Design review: an antibody Fv against UPF0235 protein AKJ09_03430

The target is AKJ09_03430, a UPF0235 family protein from Myxococcota.

Target sequence: MKLVEKDGAVRIEVHAKPRAKKSRIVGIRGDAVEVSLAAPPVDGAANEELVRTLAKVLDVAKRQIQFVRGEGSRTKLLSVTGLSADEIALKLTRATES

Starting Fv: VH: EVQLQESGAELMKPGASVKISCKATGYISSHSRLEWIKQRPGHSLEWIGEISLDGDIIYYNEKVKGKVTFTADASSNTAYMQLSSLTSEDSAVYYCARLYGRHSYWGQGTTLTVSS VL: DIELTQSPATLSVTPGDSVSLSCRASQSVEFGVHWYQQKSHESPRLLIKYVSSSLSGIPSRFSGSGSGTDFTLSINSVETEDFGVYFCQQVYKIPPTFGGGTKLDIK

Predicted structure:
């Protein structure tokens, strides 16, 4: 998992898997975090569910999570404000163990 | 800024049940998490668990399974902790806390006394 | 559960002294250690997250260091308001566990 601190935020590469039965952090695959989403991949529903899922796991407000690249792609780059890279890494890793 | 207000002190008999509340006000949302911490007199702090205000995330310390039940009411931003089958080992101060970003917010503590 | 051992149990000092409080984990917790202060009759206060990241409003005389199994809270030039009990906590694995505390007393 690669976390990049830039411009007061931490950037996270995410691989999204829509049409799942449950929204959760599935695992860490190389540099990216794999996230399953209980949402169809239409009308931004998957993107909204991704932000909701990450905000919940990271315990931050949805507005603290912004898309940097890949809104229309399965591979996405997101930025998170308000947490350090270490905090994000531990919270994501803990979420994969649950 | 967040403020946490716990319910008041409780004097209970062994075998009873009690429900302690923690109301959050200020910068709080339905997925915000609150933690519960126990402190017996002369003892360290003990993490009991955590709950999100929408009830979707609940973690218990394995040591309290069967003793403690968490619930929450998102409409009032209130978390609840119920302790059942009370014994003298449950006599403690119980804190709710929100640790968020570079801030920590604590309830004032709820003192539970279990005596016959 | 991961056990944290704090030493010394009590540390008696004069204001102006500099002190170090030790916390040792029974297994590696990487950087997953927090430090708390609790003054008499008060709720705990989180001082430092993840070894060395100070919370908002914490005086600069408080600093943390360490990794793996050995961690230190340092207080440069103790002030009278610093007396109380200090706890370390590991947040690496559920359940998060606390050390037994170090009481910082006036000599």
């Amino acid at each position: 998992m690669k976390l990049v601190e830039k411009d007061g935020a931490v950037r996270i590469e995410v691989h999204a898997k829509p049409r799942a039965k449950k929204s959760r952090i599935v695992g860490i695959r190389g540099d990216a975090v794999e996230v399953s989403l209980a949402a169809p991949p239409v009308d931004g529903a998957a993107n909204e569910e991704l932000v909701r899922t990450l905000a919940k796991v990271l315990d931050v407000a949805k507005r603290q999570i912004q898309f940097v690249r890949g809104e229309g792609s399965r591979t996405k780059l997101l930025s998170v404000t308000g947490l350090s890279a270490d905090e994000i890494a531990l919270k994501l890793t803990r979420a994969t163990e649950s | 800024e967040v403020q946490l207000q716990e319910s008041g002190a409780e004097l209970m008999k062994p075998g009873a049940s009690v429900k302690i509340s923690c109301k959050a006000t200020g910068y709080i949302s339905s997925h915000s998490r609150l933690e519960w911490i126990k402190q017996r007199p002369g003892h360290s702090l003990e993490w009991i668990g955590e709950i999100s205000l929408d009830g979707d995330i609940i973690y218990y310390n394995e040591k309290v399974k069967g003793k403690v039940t968490f619930t929450a009411d998102a409409s009032s931003n209130t978390a609840y902790m119920q302790l059942s089958s009370l014994t003298s080992e449950d006599s403690a101060v119980y804190y709710c806390a929100r640790l968020y970003g570079r801030h920590s917010y604590w309830g004032q503590g709820t003192t539970l006394t279990v005596s016959s | 559960d991961i056990e944290l051992t704090q030493s010394p149990a009590t540390l008696s000092v004069t204001p102006g002294d500099s002190v170090s409080l030790s916390c040792r984990a029974s297994q590696s917790v990487e950087f997953g250690v927090h430090w708390y202060q609790q003054k008499s009759h008060e709720s705990p206060r989180l001082l430092i997250k993840y070894v060395s990241s100070s919370l908002s409003g914490i005086p600069s005389r408080f600093s943390g260091s360490g990794s793996g199994t050995d961690f230190t809270l340092s207080i440069n030039s103790v002030e009278t308001e610093d007396f109380g009990v200090y706890f370390c906590q590991q947040v690496y694995k559920i359940p998060p566990t606390f050390g037994g505390g170090t009481k910082l007393d006036i000599k």

The site spans two stretches of the target, Ala55 to Gln64 and Gly82 to Arg94, each part helix and part loop, with a mix of charged and hydrophobic side chains. The structures and effects described here are computed predictions that have not been verified by experiment. Each variant is a mutation of the current lead, the best design at that point. Binder residues are marked heavy or light, and numbering is sequential along each chain.

Variant 1. With heavy Tyr100Arg, in CDR-H3, the binder is expected to bind less tightly than the starting design. The mutation trades an aromatic ring for a flexible, positively charged side chain. Neither design can be placed reliably on the target, so contacts cannot explain the difference. The starting design remains the current lead.

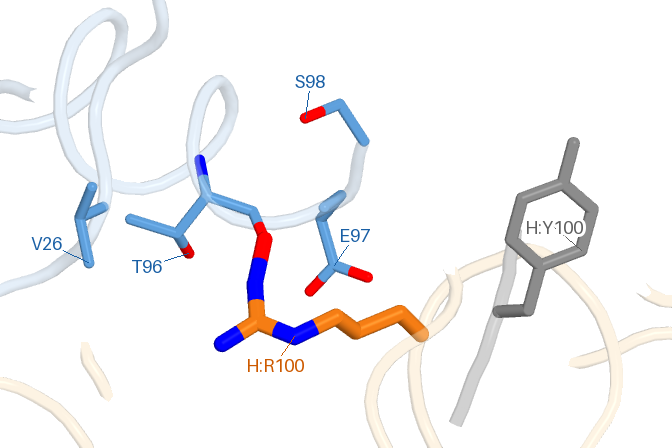
Heavy Tyr100Arg near target Val26, Thr96, Glu97 and Ser98, with the old binder laid onto the new pose, the old side chain in gray, the new one in orange and target residues in blue. In every panel, a dashed line is a polar contact in that particular model; the description keeps to bonds found in a majority of the models.

Variant 2. The predicted effect of light Tyr50Phe, in CDR-L2, is much stronger binding. The previously uncertain complex now has a defined arrangement, with the phenylalanine lying against target Asp86, Glu87 and Leu90. Only a hydroxyl is removed, which suggests that this helix surface accepts a ring but accommodates a polar tip poorly. This variant becomes the current lead.

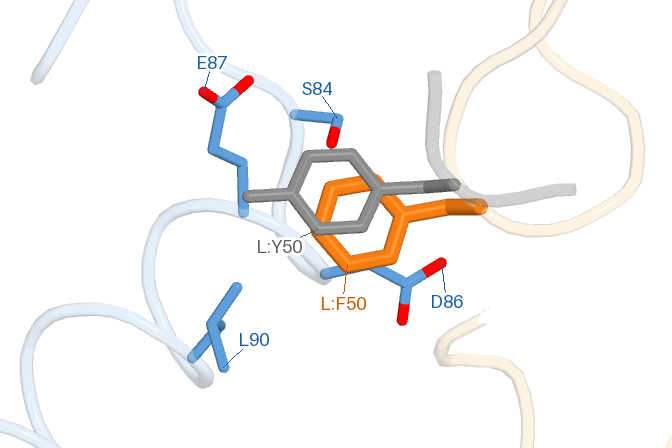
Light Tyr50Phe with target Ser84, Asp86, Glu87 and Leu90.

Variant 3. Versus the current lead, light Ile94Glu, in CDR-L3, is predicted to bind worse. Isoleucine rests against target Arg94, and glutamate keeps that contact while adding a salt bridge. Heavy Glu50 and heavy Tyr59 also engage the arginine, but its hydrogen bond to the light Val91 backbone disappears. The new charge pairs may not repay that loss and the cost of stripping water from them. Isoleucine stays.

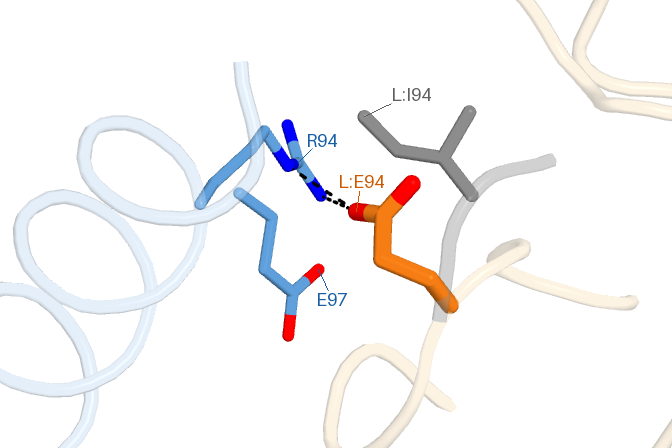
Light Ile94Glu with target Arg94 and Glu97.

Variant 4. Light Tyr92Asp, in CDR-L3, is expected to leave the Fv better able to bind. The tyrosine only grazes target Leu90, and the aspartate makes no lasting contact. The benefit may be indirect, since light Phe31 in CDR-L1 settles against target Ala89 and Leu90 once the bulky tyrosine is gone. The mutation is carried forward.

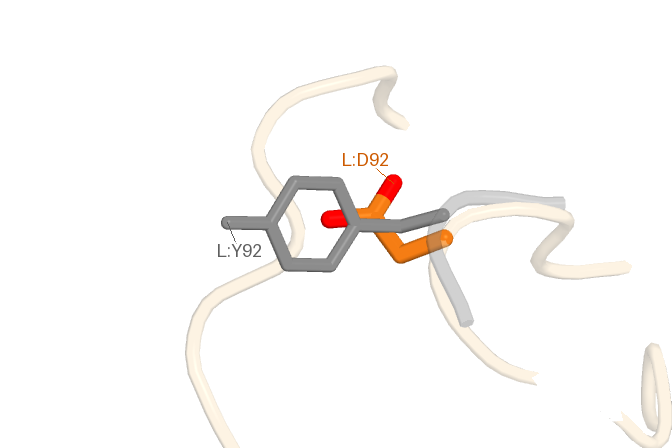
Light Tyr92Asp, with no target residue near enough to be drawn.

Variant 5. Heavy Arg33Phe, in CDR-H1, is predicted to make a worse binder. Arginine hydrogen-bonds to the backbone of target Lys56 and Val57 and lies against target Asp59. Phenylalanine stays against Asp59 and bonds to it through its own backbone, but its ring cannot replace the arginine's hydrogen bonds or charge. Heavy Tyr100 also loses its hydrogen bond to target Gln64. Which change matters is unclear, and arginine stays.

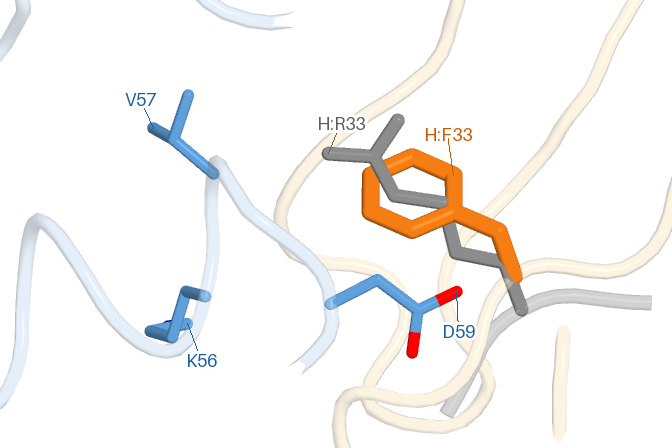
Heavy Arg33Phe with target Lys56, Val57 and Asp59.

Variant 6. It would seem that heavy Arg98Asn, in CDR-H3, leaves predicted affinity far lower. Arginine forms a salt bridge with target Asp59, whereas the shorter, neutral asparagine has no stable hold on the target. Heavy Tyr100 shifts from target Gln64 to Asp59, and heavy Arg33 comes near the like charge of target Lys91. The missing salt bridge is the likeliest cause, and the mutation is dropped.

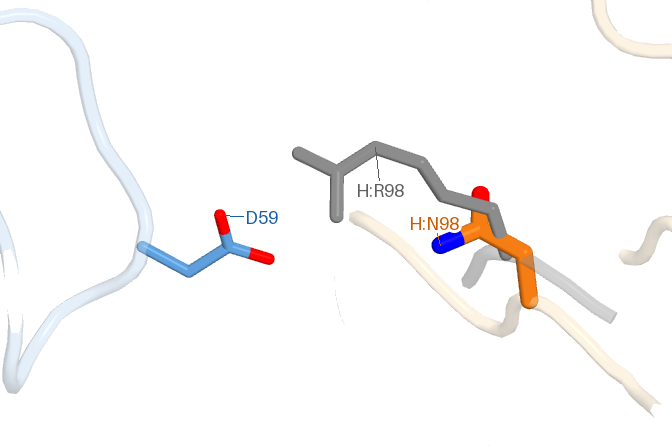
Heavy Arg98Asn with target Asp59.

Variant 7. With light Val91Asp, in CDR-L3, the binder is expected to bind far less tightly. Valine sits against target Leu90 while its backbone hydrogen-bonds to target Arg94. With aspartate, the Fv no longer has a dependable placement, plausibly because burying a charge against leucine is costly. Valine is retained.

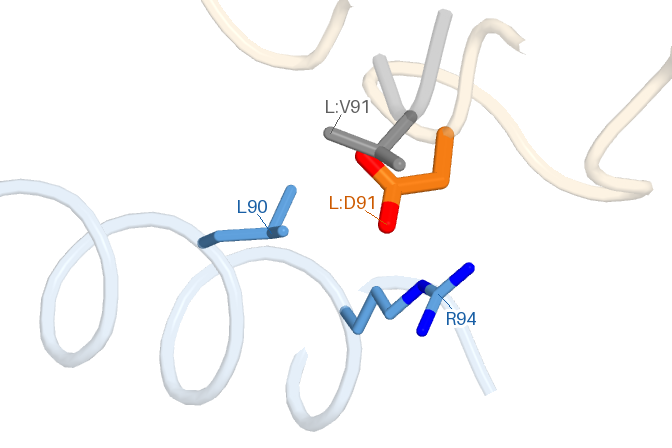
Light Val91Asp with target Leu90 and Arg94.

Variant 8. Heavy Tyr27Phe, in CDR-H1, is predicted to make binding neither appreciably stronger nor weaker. The tyrosine's hydrogen bond to target Arg63 gives way to ring contact with the same residue. That bond appears dispensable, or else the packing makes up for it. The current lead is unchanged.

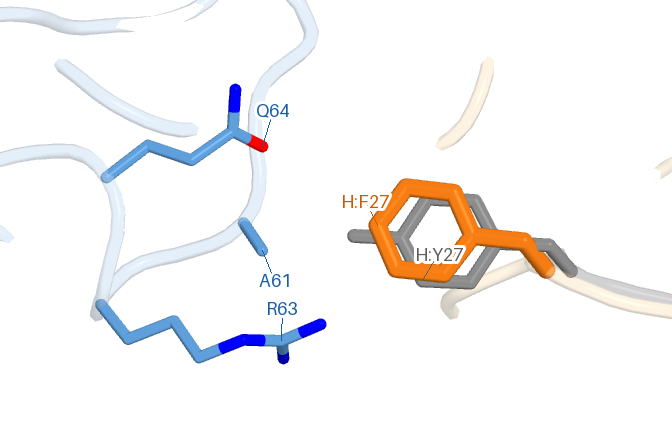
Heavy Tyr27Phe with target Ala61, Arg63 and Gln64.

Variant 9. Versus the current lead, heavy Arg98Leu is modelled as binding far worse. Leucine gives up the salt bridge to target Asp59 and finds no steady partner. The disturbance reaches CDR-H1, where heavy Tyr27 loses its bond to target Arg63 and heavy Arg33 loses contacts with target Lys56 and Asp59. Hydrophobic bulk apparently cannot stand in for the charge, and arginine stays.

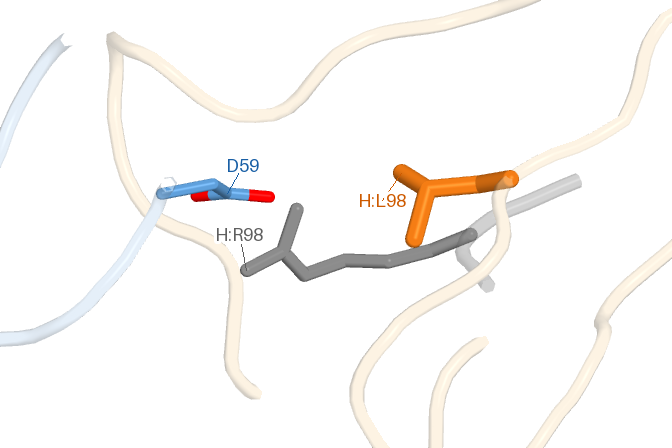
Heavy Arg98Leu with target Asp59.

Variant 10. Light Lys49Arg, in the framework beside CDR-L2, is expected to be a neutral change. Both side chains form a salt bridge with target Glu87, so the shape of the positive group seems to matter little here. The current lead keeps lysine.

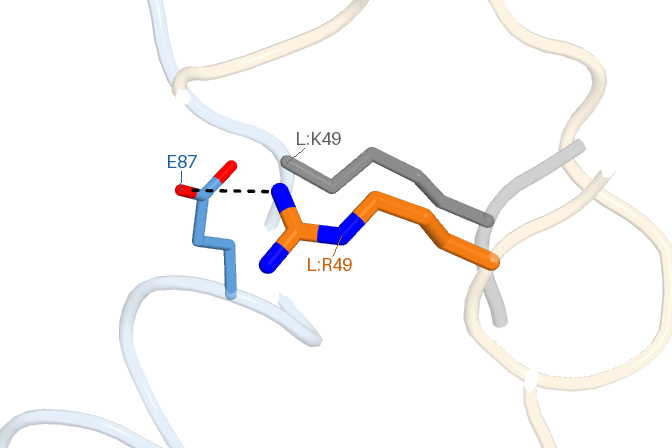
Light Lys49Arg with target Glu87.

Variant 11. It would seem that heavy Asp56Glu, in CDR-H2, leaves computed affinity about where it was. Aspartate both lies against target Lys56 and pairs with its charge. The longer glutamate keeps only the salt bridge, which suggests that either acid can reach this flexible lysine and that the close packing adds little. Aspartate stays.

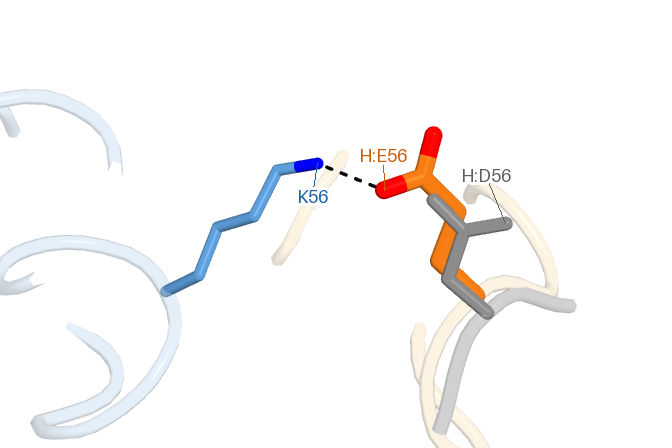
Heavy Asp56Glu with target Lys56.

Variant 12. With heavy His31Gly, in CDR-H1, the binder is expected to bind about as tightly. Histidine touches target Lys56 and Asp59 and hydrogen-bonds to the backbone of target Val60, while glycine merely brushes Asp59. The contacts do not explain why so much can be removed at so little cost. Histidine is retained.

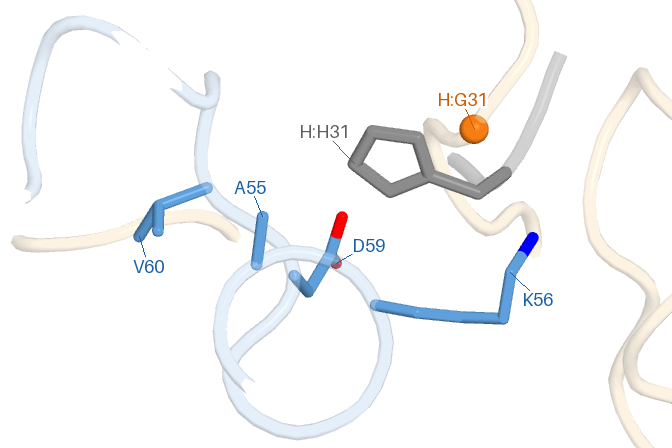
Heavy His31Gly with target Ala55, Lys56, Asp59 and Val60.

Variant 13. The predicted effect of light Phe50Ser is much weaker binding. Phenylalanine spreads across target Asp86, Glu87 and Leu90, but the small, polar serine hardly reaches Asp86. Taken with the poor showing of the original tyrosine, this points to a need for a broad nonpolar surface without a hydroxyl. Phenylalanine stays.

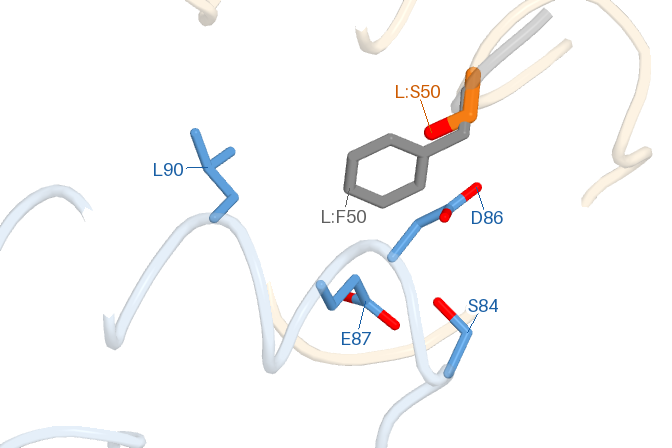
Light Phe50Ser with target Ser84, Asp86, Glu87 and Leu90.

Variant 14. Versus the current lead, heavy Arg98Ile is predicted to bind far worse. The branched, nonpolar side chain offers no stable contact in place of the salt bridge to target Asp59. Hydrogen bonds from heavy Tyr27 to target Arg63 and from heavy Tyr100 to target Gln64 also go. Because asparagine, leucine and isoleucine have different side effects but all lose the salt bridge, that loss is the best explanation. The mutation is dropped.

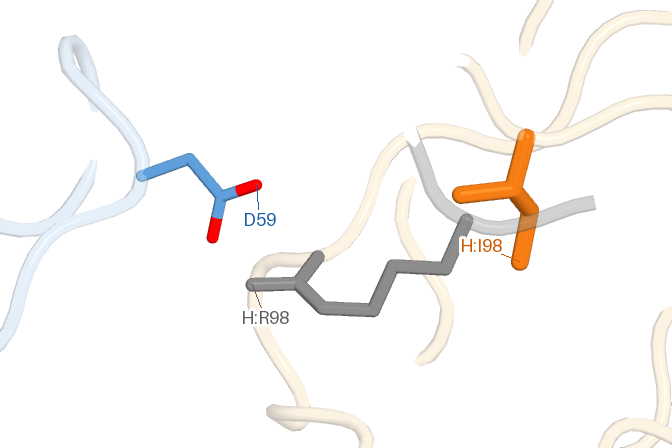
Heavy Arg98Ile with target Asp59.

Variant 15. Heavy Arg33Tyr is expected to leave the Fv far less able to bind. Tyrosine preserves the hydrogen bonds to the backbone of target Lys56 and Val57, stays against target Asp59 and adds a backbone bond to it, although heavy Tyr100 lets go of target Gln64. These contacts do not account for so large a drop. Both aromatic replacements remove a positive charge beside target Asp59, which may matter more than the hydrogen bonds. Arginine stays.

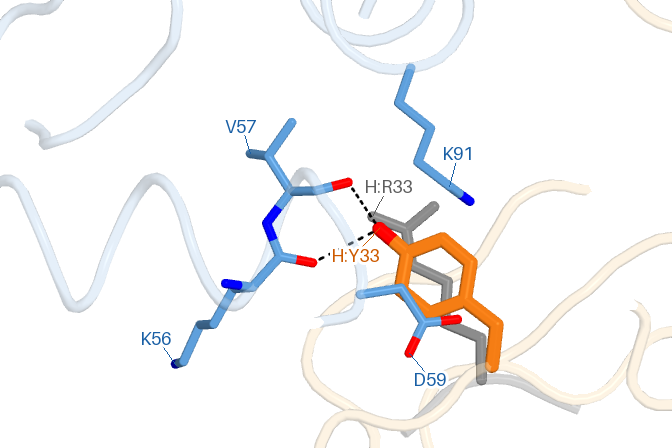
Heavy Arg33Tyr with target Lys56, Val57, Asp59 and Lys91.

Variant 16. Heavy Tyr27Trp is modelled as about neutral for binding. The hydrogen bond to target Arg63 is replaced by a glancing contact from the larger ring, and heavy Arg33 comes close to the like-charged target Lys91. Position 27 again appears tolerant, and the current lead keeps tyrosine.

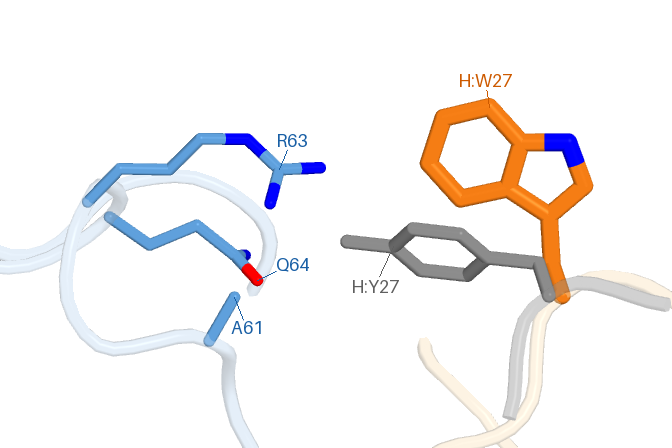
Heavy Tyr27Trp with target Ala61, Arg63 and Gln64.

Variant 17. It would seem that heavy Tyr100Thr, in CDR-H3, leaves predicted affinity higher. Tyrosine hydrogen-bonds to target Gln64, whereas threonine sits against target Asp59 and hydrogen-bonds there instead. Heavy His31 gains a bond to the backbone of target Ala55, and the heavy Arg33 backbone gains one to Asp59. A compact hydroxyl side chain may let the loops fit more closely around that aspartate, outweighing any repulsion as heavy Arg33 nears target Lys91. This variant becomes the current lead.

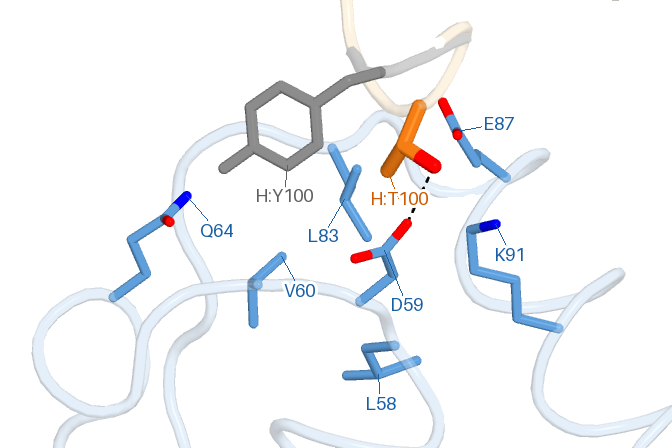
Heavy Tyr100Thr with target Leu58, Asp59, Val60, Gln64, Leu83, Glu87 and Lys91.

Variant 18. With heavy Tyr27Arg, the binder is expected to bind about as tightly as the current lead. Tyrosine now both rests against target Arg63 and hydrogen-bonds to it, and arginine replaces those contacts with a nearby like charge. The lack of a clear penalty suggests that this part of the interface contributes little. Tyrosine is retained.

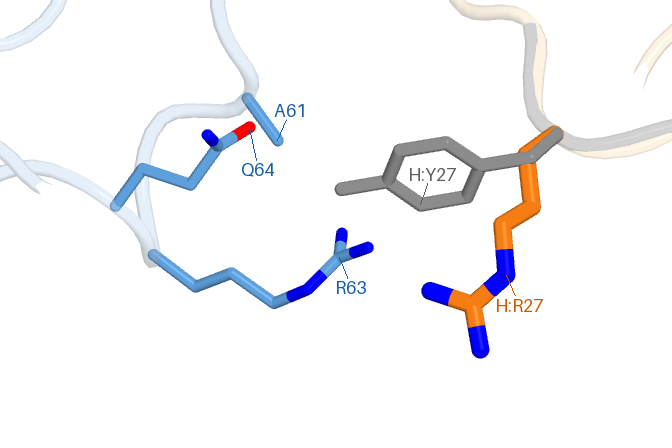
Heavy Tyr27Arg with target Ala61, Arg63 and Gln64.

The best design overall carries light Tyr50Phe, light Tyr92Asp and heavy Tyr100Thr. It is predicted to bind far better than the starting Fv, and its interface is modelled with confidence.

Final Fv: VH: EVQLQESGAELMKPGASVKISCKATGYISSHSRLEWIKQRPGHSLEWIGEISLDGDIIYYNEKVKGKVTFTADASSNTAYMQLSSLTSEDSAVYYCARLTGRHSYWGQGTTLTVSS VL: DIELTQSPATLSVTPGDSVSLSCRASQSVEFGVHWYQQKSHESPRLLIKFVSSSLSGIPSRFSGSGSGTDFTLSINSVETEDFGVYFCQQVDKIPPTFGGGTKLDIK

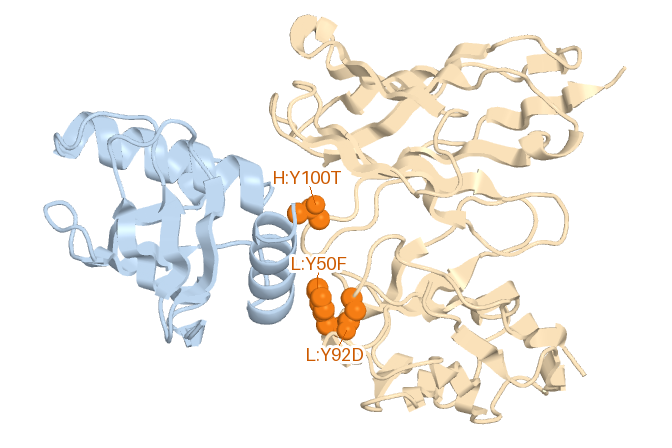
The whole final complex, with the target in pale blue, the binder in pale orange and the side chains that differ from the start as orange spheres.

The predictions favor a binder that holds two main features of this target. The first is the loop residue Asp59, which is best met by positive charge and hydrogen bonding: arginine at heavy 98 for the salt bridge, arginine at heavy 33 alongside it, and a compact threonine at heavy 100. Every uncharged replacement tried for either arginine is disfavored, even one that preserves the hydrogen bonds.

The second is the target helix around Leu90, where the predictions favor nonpolar side chains: phenylalanine at light 50 and valine at light 91, joined by light Phe31. Aspartate is preferred to tyrosine at light 92, perhaps because it lets light Phe31 reach the helix. Isoleucine is preferred to glutamate at light 94, even though it faces target Arg94.

Around these features, the modelled salt bridges accept lysine or arginine at light 49, facing target Glu87, and either acid at heavy 56, facing target Lys56. Heavy 27 and heavy 31 tolerate the mutations tried but gain nothing from them. What the predictions most strongly advise against is giving up either of the heavy arginines at target Asp59, placing tyrosine or serine at light 50, or putting an acid at light 91 against target Leu90.